A minibinder against the cobalamin biosynthesis protein CbiX

The surface at issue on bacterial CbiX comprised the amino terminus, parts of two helices, and the strand and loops between them. It mixed charged side chains with nonpolar ones and exposed backbone. All structures and binding effects described here were computed, and none was measured.

Target sequence: MMKAVVLVAHGSRREASNEEVRSMARQMAERSGRPVVAAFLELAEPSIPDGIVQVIDAGADEVVVVPHFLSAGRHVSEDIPAEVERARALRPDARIRLADYLGRSERLLDALLELADAG

Starting binder, 90 residues: NEETKELKKIASEVHEKAKELLELKDKDPEEYKKFIKELQKIAREIFKKYPGNKLAALVISFIVKLSAYFSNGGKGSSQFEERYKFIMKQ

The predicted pose of the binder on its target:
């Protein structure tokens, strides 16, 4: 059973930002042994529905969408769920799960403190 | 090791086929569609043969990006090239 991850970010006109997200997806794949690709709410390719459909059409049995967002604003609570529903409509038989956003992880606090202590 | 060599060979063969198709004067949508289906088979075979292998996950991710590129008619961002280069450095 191939379980792929779609890492979702807002997207930026600043391409260096988008490339950081794509690099993070590559590193997640290397560390986890799972396929991981980046997708974006706007301003960068692929869009969220396109990214989800791409991993499904490439052979993934399940897709987990992981929002790279630190807080629950309109994007996390409304926009990303709506984009995931568009992907479900395009592939009704696909197994698509929307995970909690990054800011809900307890490990985020540890990471912030680690950065504060680095040096 | 033998798994790394096999996975790099698969990535190289897939990359070479992709370049051949992109260099064709007349883009044939049916050839692109056929390649996309072939890519799906390859990705599933890699996953089945090398479960949990970290390089295999990278090769499958490369295949996903390549499939996306061909689904877009061979246009847009060619981010599969950066993933290919990373795989070949392993």
């Amino acid at each position: 059973m191939m379980k792929a991850v779609v890492l979702v970010a807002h997207g930026s006109r600043r391409e260096a930002s988008n490339e950081e997200v794509r690099s993070m997806a590559r590193q997640m794949a290397e560390r986890s042994g799972r396929p991981v690709v980046a997708a974006f709410l706007e301003l960068a390719e692929p869009s969220i529905p396109d990214g989800i459909v791409q991993v499904i059409d490439a052979g993934a049995d399940e897709v987990v969408v992981v929002p790279h967002f630190l807080s629950a604003g309109r994007h996390v609570s409304e926009d990303i769920p709506a984009e995931v529903e568009r992907a479900r409509a395009l592939r009704p038989d696909a197994r698509i799960r929307l995970a909690d956003y990054l800011g809900r992880s307890e490990r985020l606090l540890d990471a912030l403190l680690e950065l504060a202590d680095a040096g | 090791n033998e798994e790394t060599k096999e996975l790099k060979k698969i990535a190289s063969e897939v990359h070479e086929k992709a370049k051949e198709l992109l260099e064709l004067k007349d883009k044939d949508p049916e050839e692109y569609k056929k390649f996309i289906k072939e890519l799906q088979k390859i990705a599933r075979e890699i996953f089945k043969k090398y479960p949990g292998n970290k390089l295999a996950a990278l090769v499958i991710s490369f295949i996903v990006k390549l499939s996306a590129y061909f689904s877009n008619g061979g246009k847009g961002s060619s981010q599969f090239e950066e993933r290919y280069k990373f795989i070949m450095k392993q």

Every substitution was made in the binder, and each variant was built from and compared with the best design so far, the incumbent. The starting design had no reliably predicted position on the target.

1. The first variant carried p.Phe47Tyr + p.Lys54Arg + p.Ser67Ala + p.Phe86Tyr, in helices 2 to 4, where no contacts could yet be assigned. It was predicted to engage the target more strongly than the starting design and became the incumbent. Tyr47 hydrogen-bonded to the backbone of target Met1 and Lys3, Arg54 to that of target Arg31, and Tyr86 to target Glu30, while Ala67 made no lasting contact. The new hydroxyl and guanidinium groups may have anchored the binder, though their contributions were not separated.

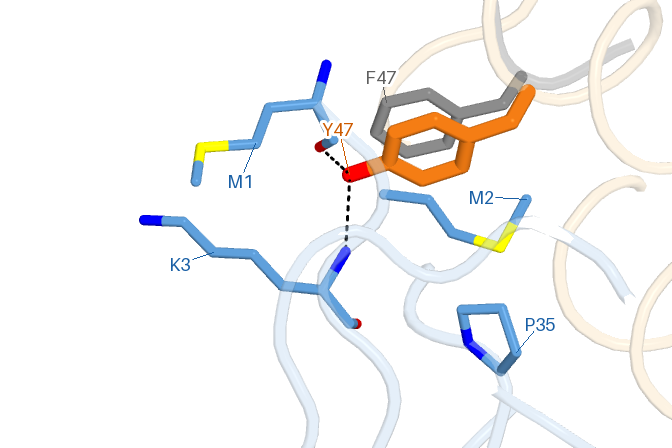
Binder p.Phe47Tyr beside target Met1, Met2, Lys3 and Pro35, with the old side chain gray, the new one orange and target residues blue. In every panel, a dashed line is a polar contact in that particular model; the text counts only contacts that most of the models share.

2. In p.Gln40Met + p.Ala68Arg + p.Arg83His + p.Tyr86Phe, the outgoing residues touched target Asp57 and Ala58, Gln54, Arg26, and Arg26 and Glu30, respectively. With these changes, predicted affinity fell, and no dependable pose remained. Losing the hydrogen bonds of Gln40 and Tyr86 could have contributed, as could the bulk of Arg68.

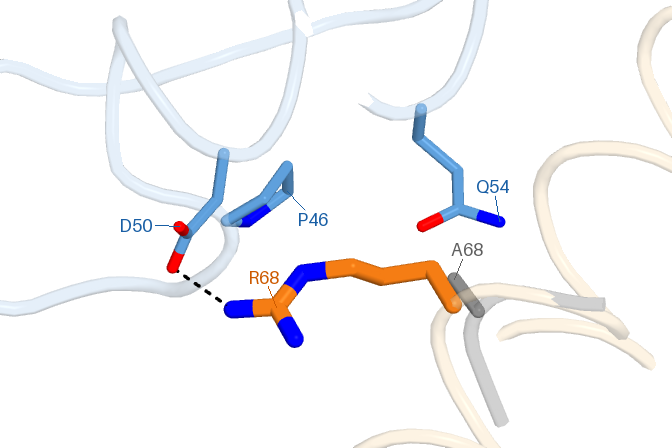
Binder p.Ala68Arg with target Pro46, Asp50 and Gln54.

3. The substitutions p.Ala43Leu + p.Gly52Leu + p.Leu58Phe enlarged three residues. Ala43 grazed target Met2 and Ala58, loop residue Gly52 grazed target Gly33, and Leu58 rested on target Arg26 and Glu30. Put simply, the binder was predicted to stick far less tightly. Its placement became uncertain, perhaps because the loop needed glycine's flexibility or the aromatic ring did not fit.

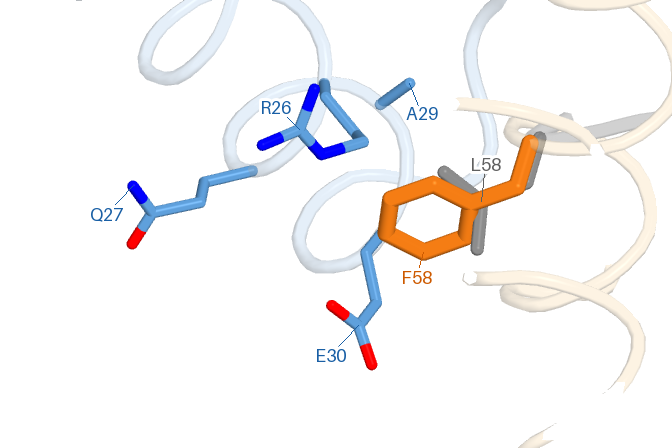
Binder p.Leu58Phe, overlaid on the earlier pose, with target Arg26, Ala29 and Glu30.

4. Next came p.Arg44Gln + p.Ala57Leu + p.Gln90His. Arg44 lay against target Gly59, Ala57 against target Ala29, Gly33 and Arg34, and terminal Gln90 brushed target Glu30. The predicted verdict was far worse, with no credible complex. Leucine may have been too large for the close approach that alanine allowed.

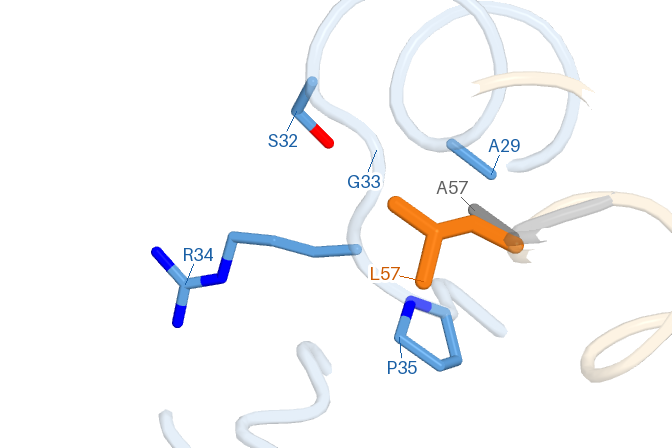
Binder p.Ala57Leu, overlaid on the earlier pose, with target Ala29, Gly33 and Arg34.

5. The set p.Tyr47Met + p.Val64Phe + p.Ala68His replaced the tyrosine bonded to the target's amino terminus, a valine against target Gln54, Val55 and Ala58, and an alanine against target Gln54. Modelled binding afterwards was greatly reduced, and the pose was unresolved. Methionine lacked the hydroxyl, and two new rings may have crowded the face of binder helix 3.

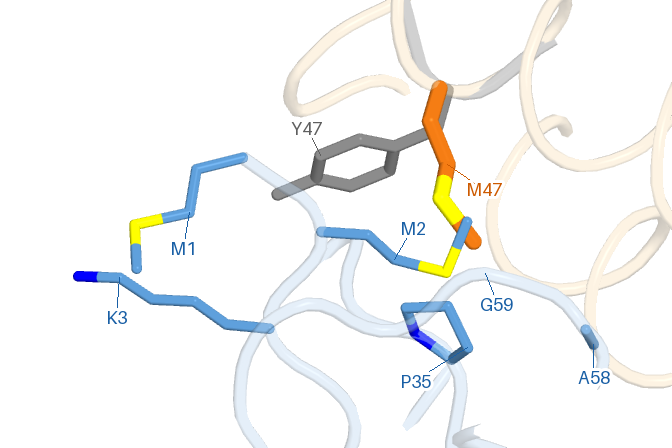
Binder p.Tyr47Met, overlaid on the earlier pose, with target Met1, Met2 and Lys3.

6. The single substitution p.Ala68Thr altered the helix 3 alanine that touched target Gln54. The variant was predicted to engage the target less strongly than the incumbent did. It could not be placed with confidence, so no contacts explained why threonine fared poorly in this background.

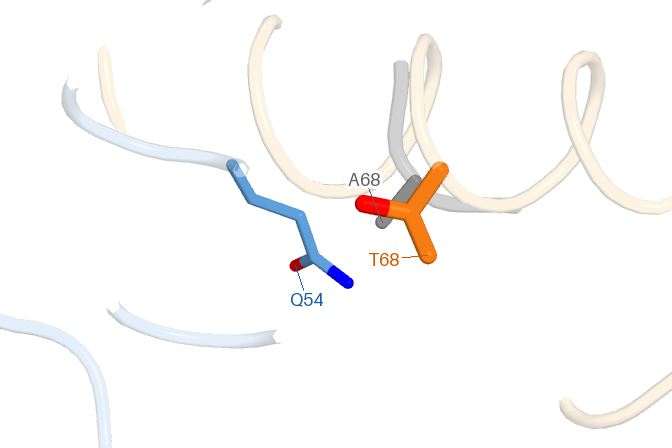
Binder p.Ala68Thr beside target Gln54.

7. In p.Ala43Leu + p.Gln79Ser + p.Gln90Arg, two peripheral residues changed along with Gln79, which hydrogen-bonded to target Arg22. Predicted affinity held roughly steady, and the incumbent stayed. Leu43 settled against target Met2 and Ala58, and Arg90 formed a salt bridge with target Glu30, but Ser79 lost touch with the target. Gains and losses may have cancelled. Leu43 could evidently be accommodated, which pointed to its companions in variant 3.

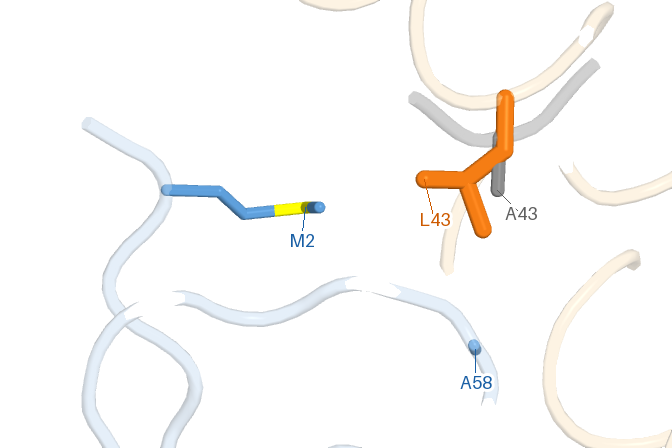
Binder p.Ala43Leu with target Met2 and Ala58.

8. The combination p.Ser61Lys + p.Val64Phe + p.Ala68Ser + p.Gln79Asn affected Ser61, hydrogen-bonded to the backbone of target Val36, along with the helix 3 contacts around target Gln54 and the bond to target Arg22. In short, the binder was expected to hold far less tightly. No firm pose emerged. A long lysine probably could not reproduce serine's short-range bond, though Phe64 was also suspect.

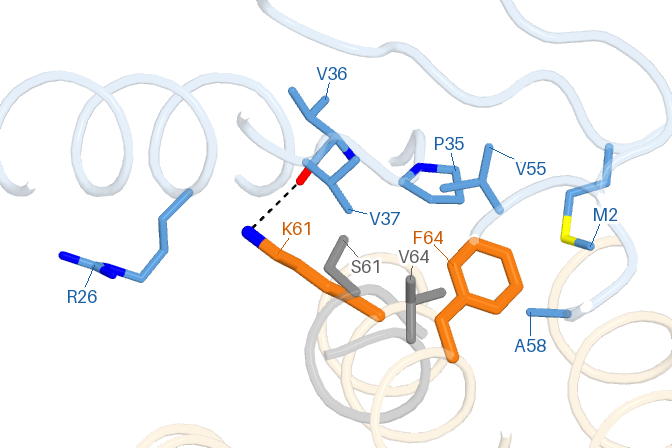
Binder p.Val64Phe and p.Ser61Lys with target Met2, Pro35, Val36, Val37 and Val55.

9. With p.Tyr47Phe + p.Arg54Asn + p.Glu82Arg + p.Tyr86Trp, the three hydrogen-bonding residues introduced in variant 1 were exchanged, as was Glu82, near the like-charged target Glu19. The prediction came out much worse, without a settled pose. Removing both hydroxyls and shortening residue 54 plausibly outweighed any relief of repulsion.

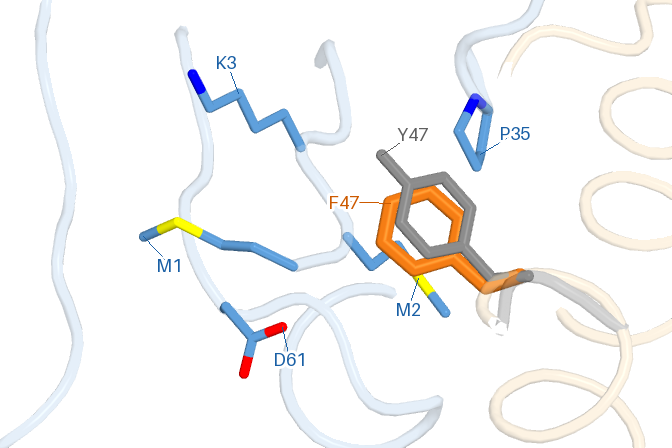
Binder p.Tyr47Phe, overlaid on the earlier pose, with target Met1, Met2 and Lys3.

10. The variant p.Arg54Trp + p.Val64Trp + p.Glu82Arg made the same charge reversal near target Glu19 and put tryptophans where Arg54 met target Glu30 and Arg31 and where Val64 met target Gln54, Val55 and Ala58. Computed binding was sharply reduced, and the docking became unreliable. Either indole may have been too bulky.

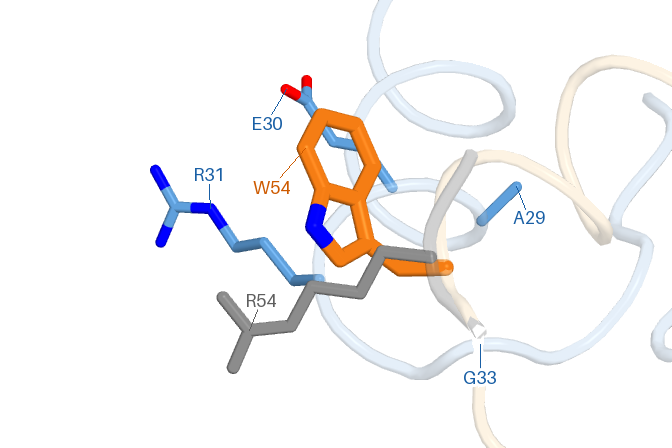
Binder p.Arg54Trp, overlaid on the earlier pose, with target Glu30, Arg31 and Gly33.

11. On its own, p.Arg54Tyr replaced the arginine that lay along target Glu30 and bonded to the backbone of target Arg31. This variant was predicted to engage the target far less strongly, and it had no trustworthy pose. The site seemed to suit a flexible, charged chain better than a rigid ring.

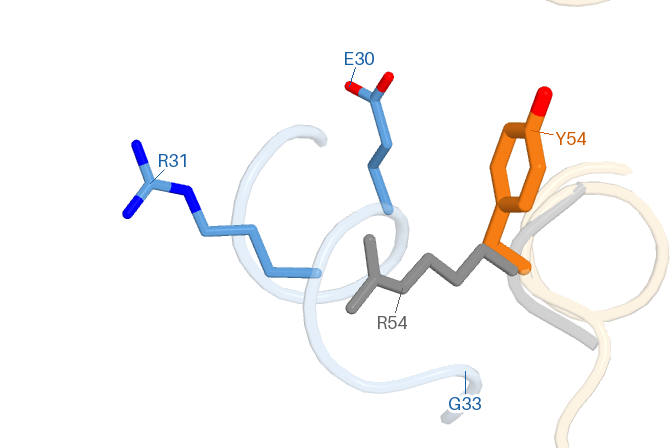
Binder p.Arg54Tyr with target Glu30, Arg31 and Gly33.

12. Another single substitution, p.Arg83Asp, reversed a helix 4 charge that sat against target Arg26. Predicted affinity rose, and the variant became the incumbent. Asp83 formed a salt bridge with that arginine, so the likely cause was repulsion turned into attraction. The gain came although binder Lys65 now lay near target Arg26 and Tyr86 no longer packed against target Glu30.

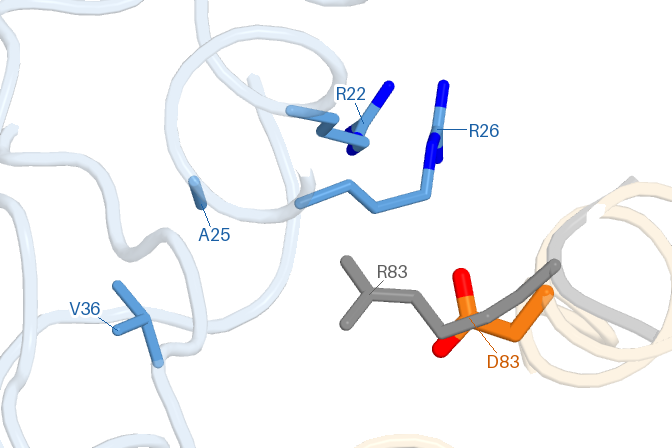
Binder p.Arg83Asp with target Arg22 and Arg26.

13. The substitutions p.Gln40Trp + p.Arg44Ile + p.Ser61Gln replaced residues hydrogen-bonded to the backbone of target Asp57, Gly59 and Val36, respectively. Arg44 also paired with target Asp61. Put plainly, the modelled binder stuck far less tightly. Its position was undetermined, perhaps because isoleucine could make neither polar interaction and the other replacements needed more room.

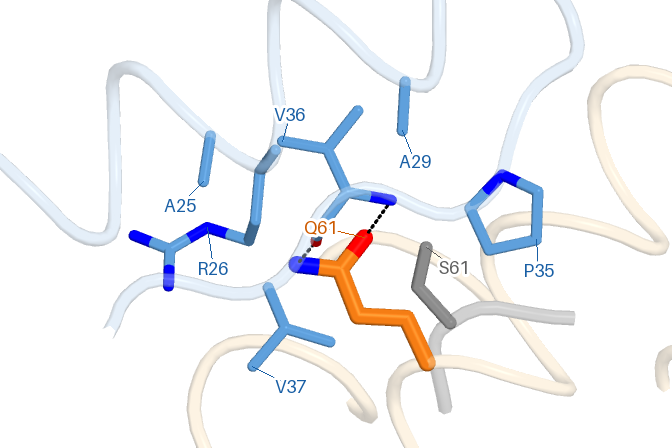
Binder p.Ser61Gln with target Pro35, Val36 and Val37.

14. In p.Asn53Met + p.Ala57Met + p.Tyr86Arg, loop residue Asn53 had skimmed target Gly33, Ala57 had sat against the same target loop, and Tyr86 had touched target Arg26 and bonded to target Glu30. The predicted result was far worse, with no clear pose. As in variant 4, enlarging Ala57 may have caused crowding, and Arg86 may have repelled target Arg26.

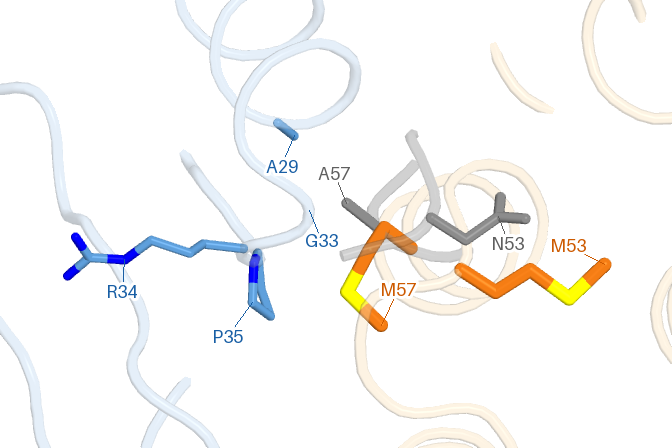
Binder p.Ala57Met and p.Asn53Met with target Ala29, Gly33, Arg34 and Pro35.

15. The set p.Gln40Asn + p.Ile46Val + p.Ala68Thr changed Gln40, bonded to the backbone of target Asp57, Ile46, which had no lasting target contact, and Ala68, beside target Gln54. Predicted binding was greatly improved, and all three were carried forward. Asn40 rested on target Asp57 and Ala58, while binder Arg44 took up the bond to the Asp57 backbone. Thr68 reached target Pro46. Since threonine alone had done worse in variant 6, its effect seemed to depend on context, perhaps a small resettling of helix 2 or the presence of Asp83.

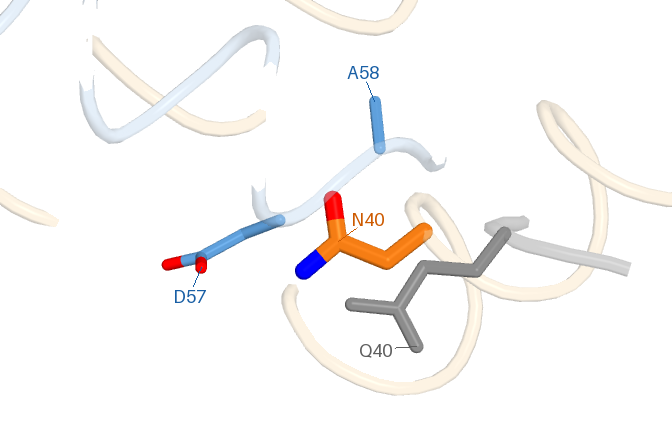
Binder p.Gln40Asn with target Asp57 and Ala58.

16. Tested alone, p.Val64Phe enlarged the valine now seated on target Val37, Gln54 and Val55. The variant was predicted to engage the target much less strongly than the incumbent did. Yet the ring reached widely, touching target Met2, Ala4, Pro35, Val37, Val55 and Ala58. Meanwhile binder Asn40 and Ala43 lost packing against target Asp57 and Ala58, respectively. The ring may have wedged helix 2 out of place, consistent with the poor showing of every variant with an aromatic residue at 64.

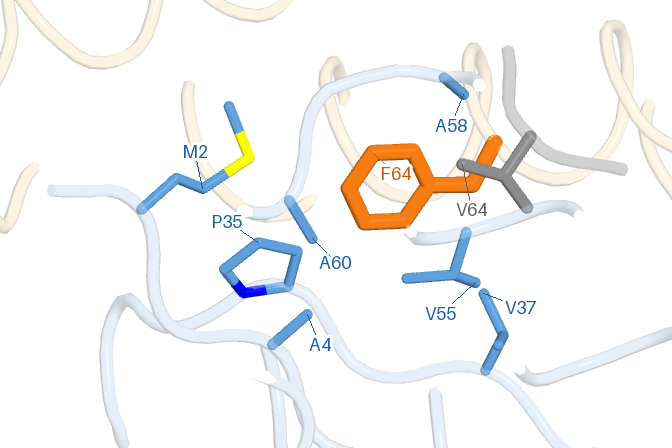
Binder p.Val64Phe with target Met2, Ala4, Pro35, Val37, Val55 and Ala58.

17. The combination p.Tyr47Asn + p.Arg54Glu + p.Leu58Ile + p.Gln79Lys altered contacts with target Met1 and Met2, Glu30, Arg26 and Glu30, and Arg22, respectively. With these changes, computed affinity fell. Asn47 touched only target Met2 and made no backbone bonds, and Glu54 set a negative charge against target Glu30. These costs probably exceeded any benefit from Ile58 reaching target Ala29 or Lys79 forming a salt bridge with target Glu19.

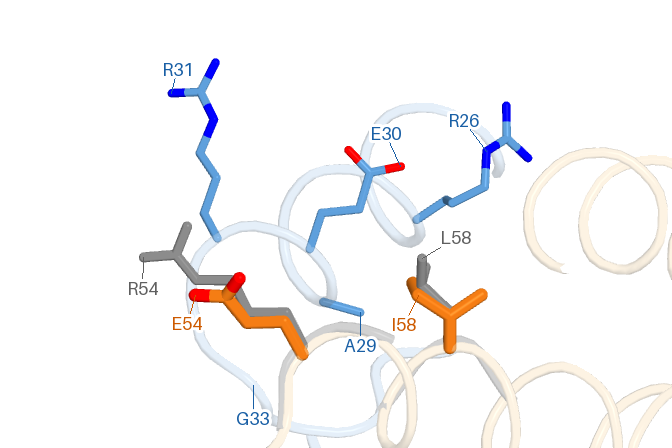
Binder p.Leu58Ile and p.Arg54Glu with target Arg26, Ala29, Glu30 and Arg31.

18. In p.Pro29Glu + p.Lys65Asn + p.Gln79Ala + p.Glu82Lys, Pro29 had no steady target contact, Lys65 lay near the like-charged target Arg26, Gln79 bonded to target Arg22, and Glu82 brushed target Glu19 and Arg26. Put simply, the binder was predicted to stick far more tightly, and it became the incumbent. Asn65 lay against target Val37, Ala79 against target Arg22, and Lys82 against target Glu19, while Glu29 stayed clear. Binder Asn40 gained a hydrogen bond to target Gln54. Better charge matching was a plausible reason, although no substitution was isolated.

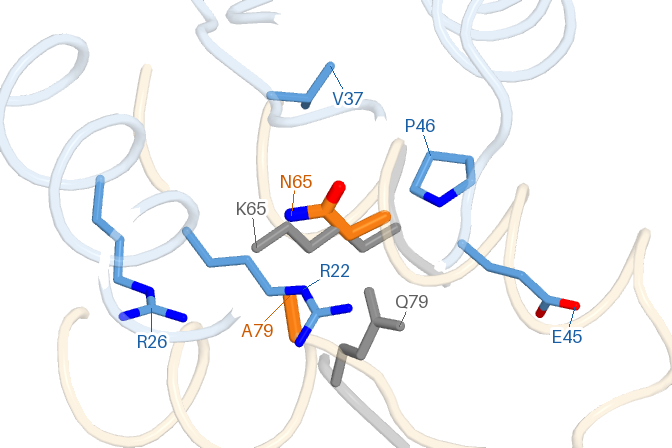
Binder p.Gln79Ala and p.Lys65Asn with target Arg22, Arg26 and Val37.

19. The substitution p.Asn72Arg replaced a helix 3 asparagine hydrogen-bonded to target Glu45. In a word, the prediction was neutral, and the incumbent stayed. Arg72 still touched target Glu45 but formed neither a hydrogen bond nor a salt bridge, suggesting that a nearby opposite charge was not enough for a gain.

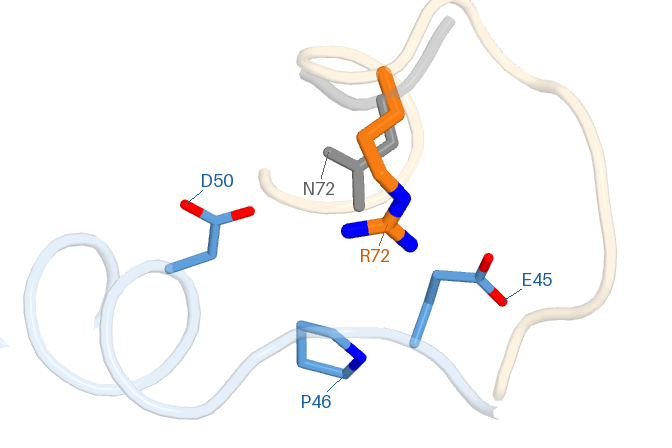
Binder p.Asn72Arg with target Glu45, Pro46 and Asp50.

The best design was variant 18, which accumulated the substitutions of variants 1, 12, 15 and 18. It had a confidently modelled interface and was predicted to bind far better than the start.

Final binder: NEETKELKKIASEVHEKAKELLELKDKDEEEYKKFIKELNKIAREVYKKYPGNRLAALVISFIVNLATYFSNGGKGSSAFEKDYKYIMKQ

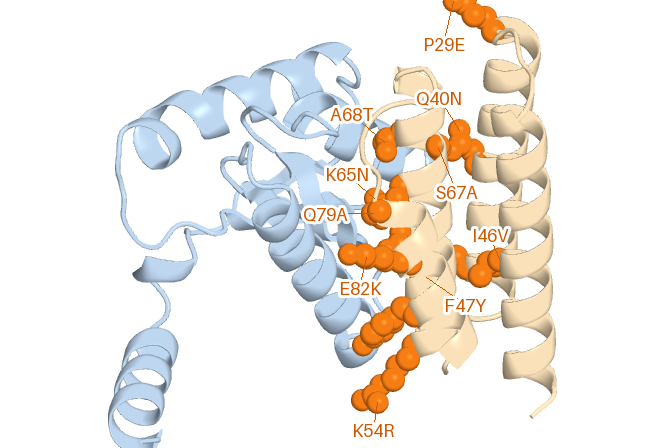
The final complex, with the target pale blue, the binder pale orange and side chains differing from the start as orange spheres.

The predictions favored compact side chains along the middle of binder helix 3: Ala57 against the target's Gly33 loop, Leu58 on target Arg26 and Glu30, Ser61 bonded to the backbone of target Val36, and Val64 on target Val37 and Val55. Around this core they favored hydrogen-bonding residues, with Tyr47 at the target's amino terminus, Asn40 and Arg44 near target Gln54 and Asp57, and Tyr86 at target Glu30, where Arg54 also lay. Charges did best when matched, most clearly Asp83 opposite target Arg26, and less certainly Lys82 beside target Glu19 and neutral Asn65. Positions 72 and 79 appeared more forgiving, and Thr68 was favored only in combination. The predictions argued against aromatic rings at 54 and 64, positive charge facing target Arg26 and, on the evidence of combined substitutions only, enlarging residues 57 and 61 or removing either tyrosine hydroxyl.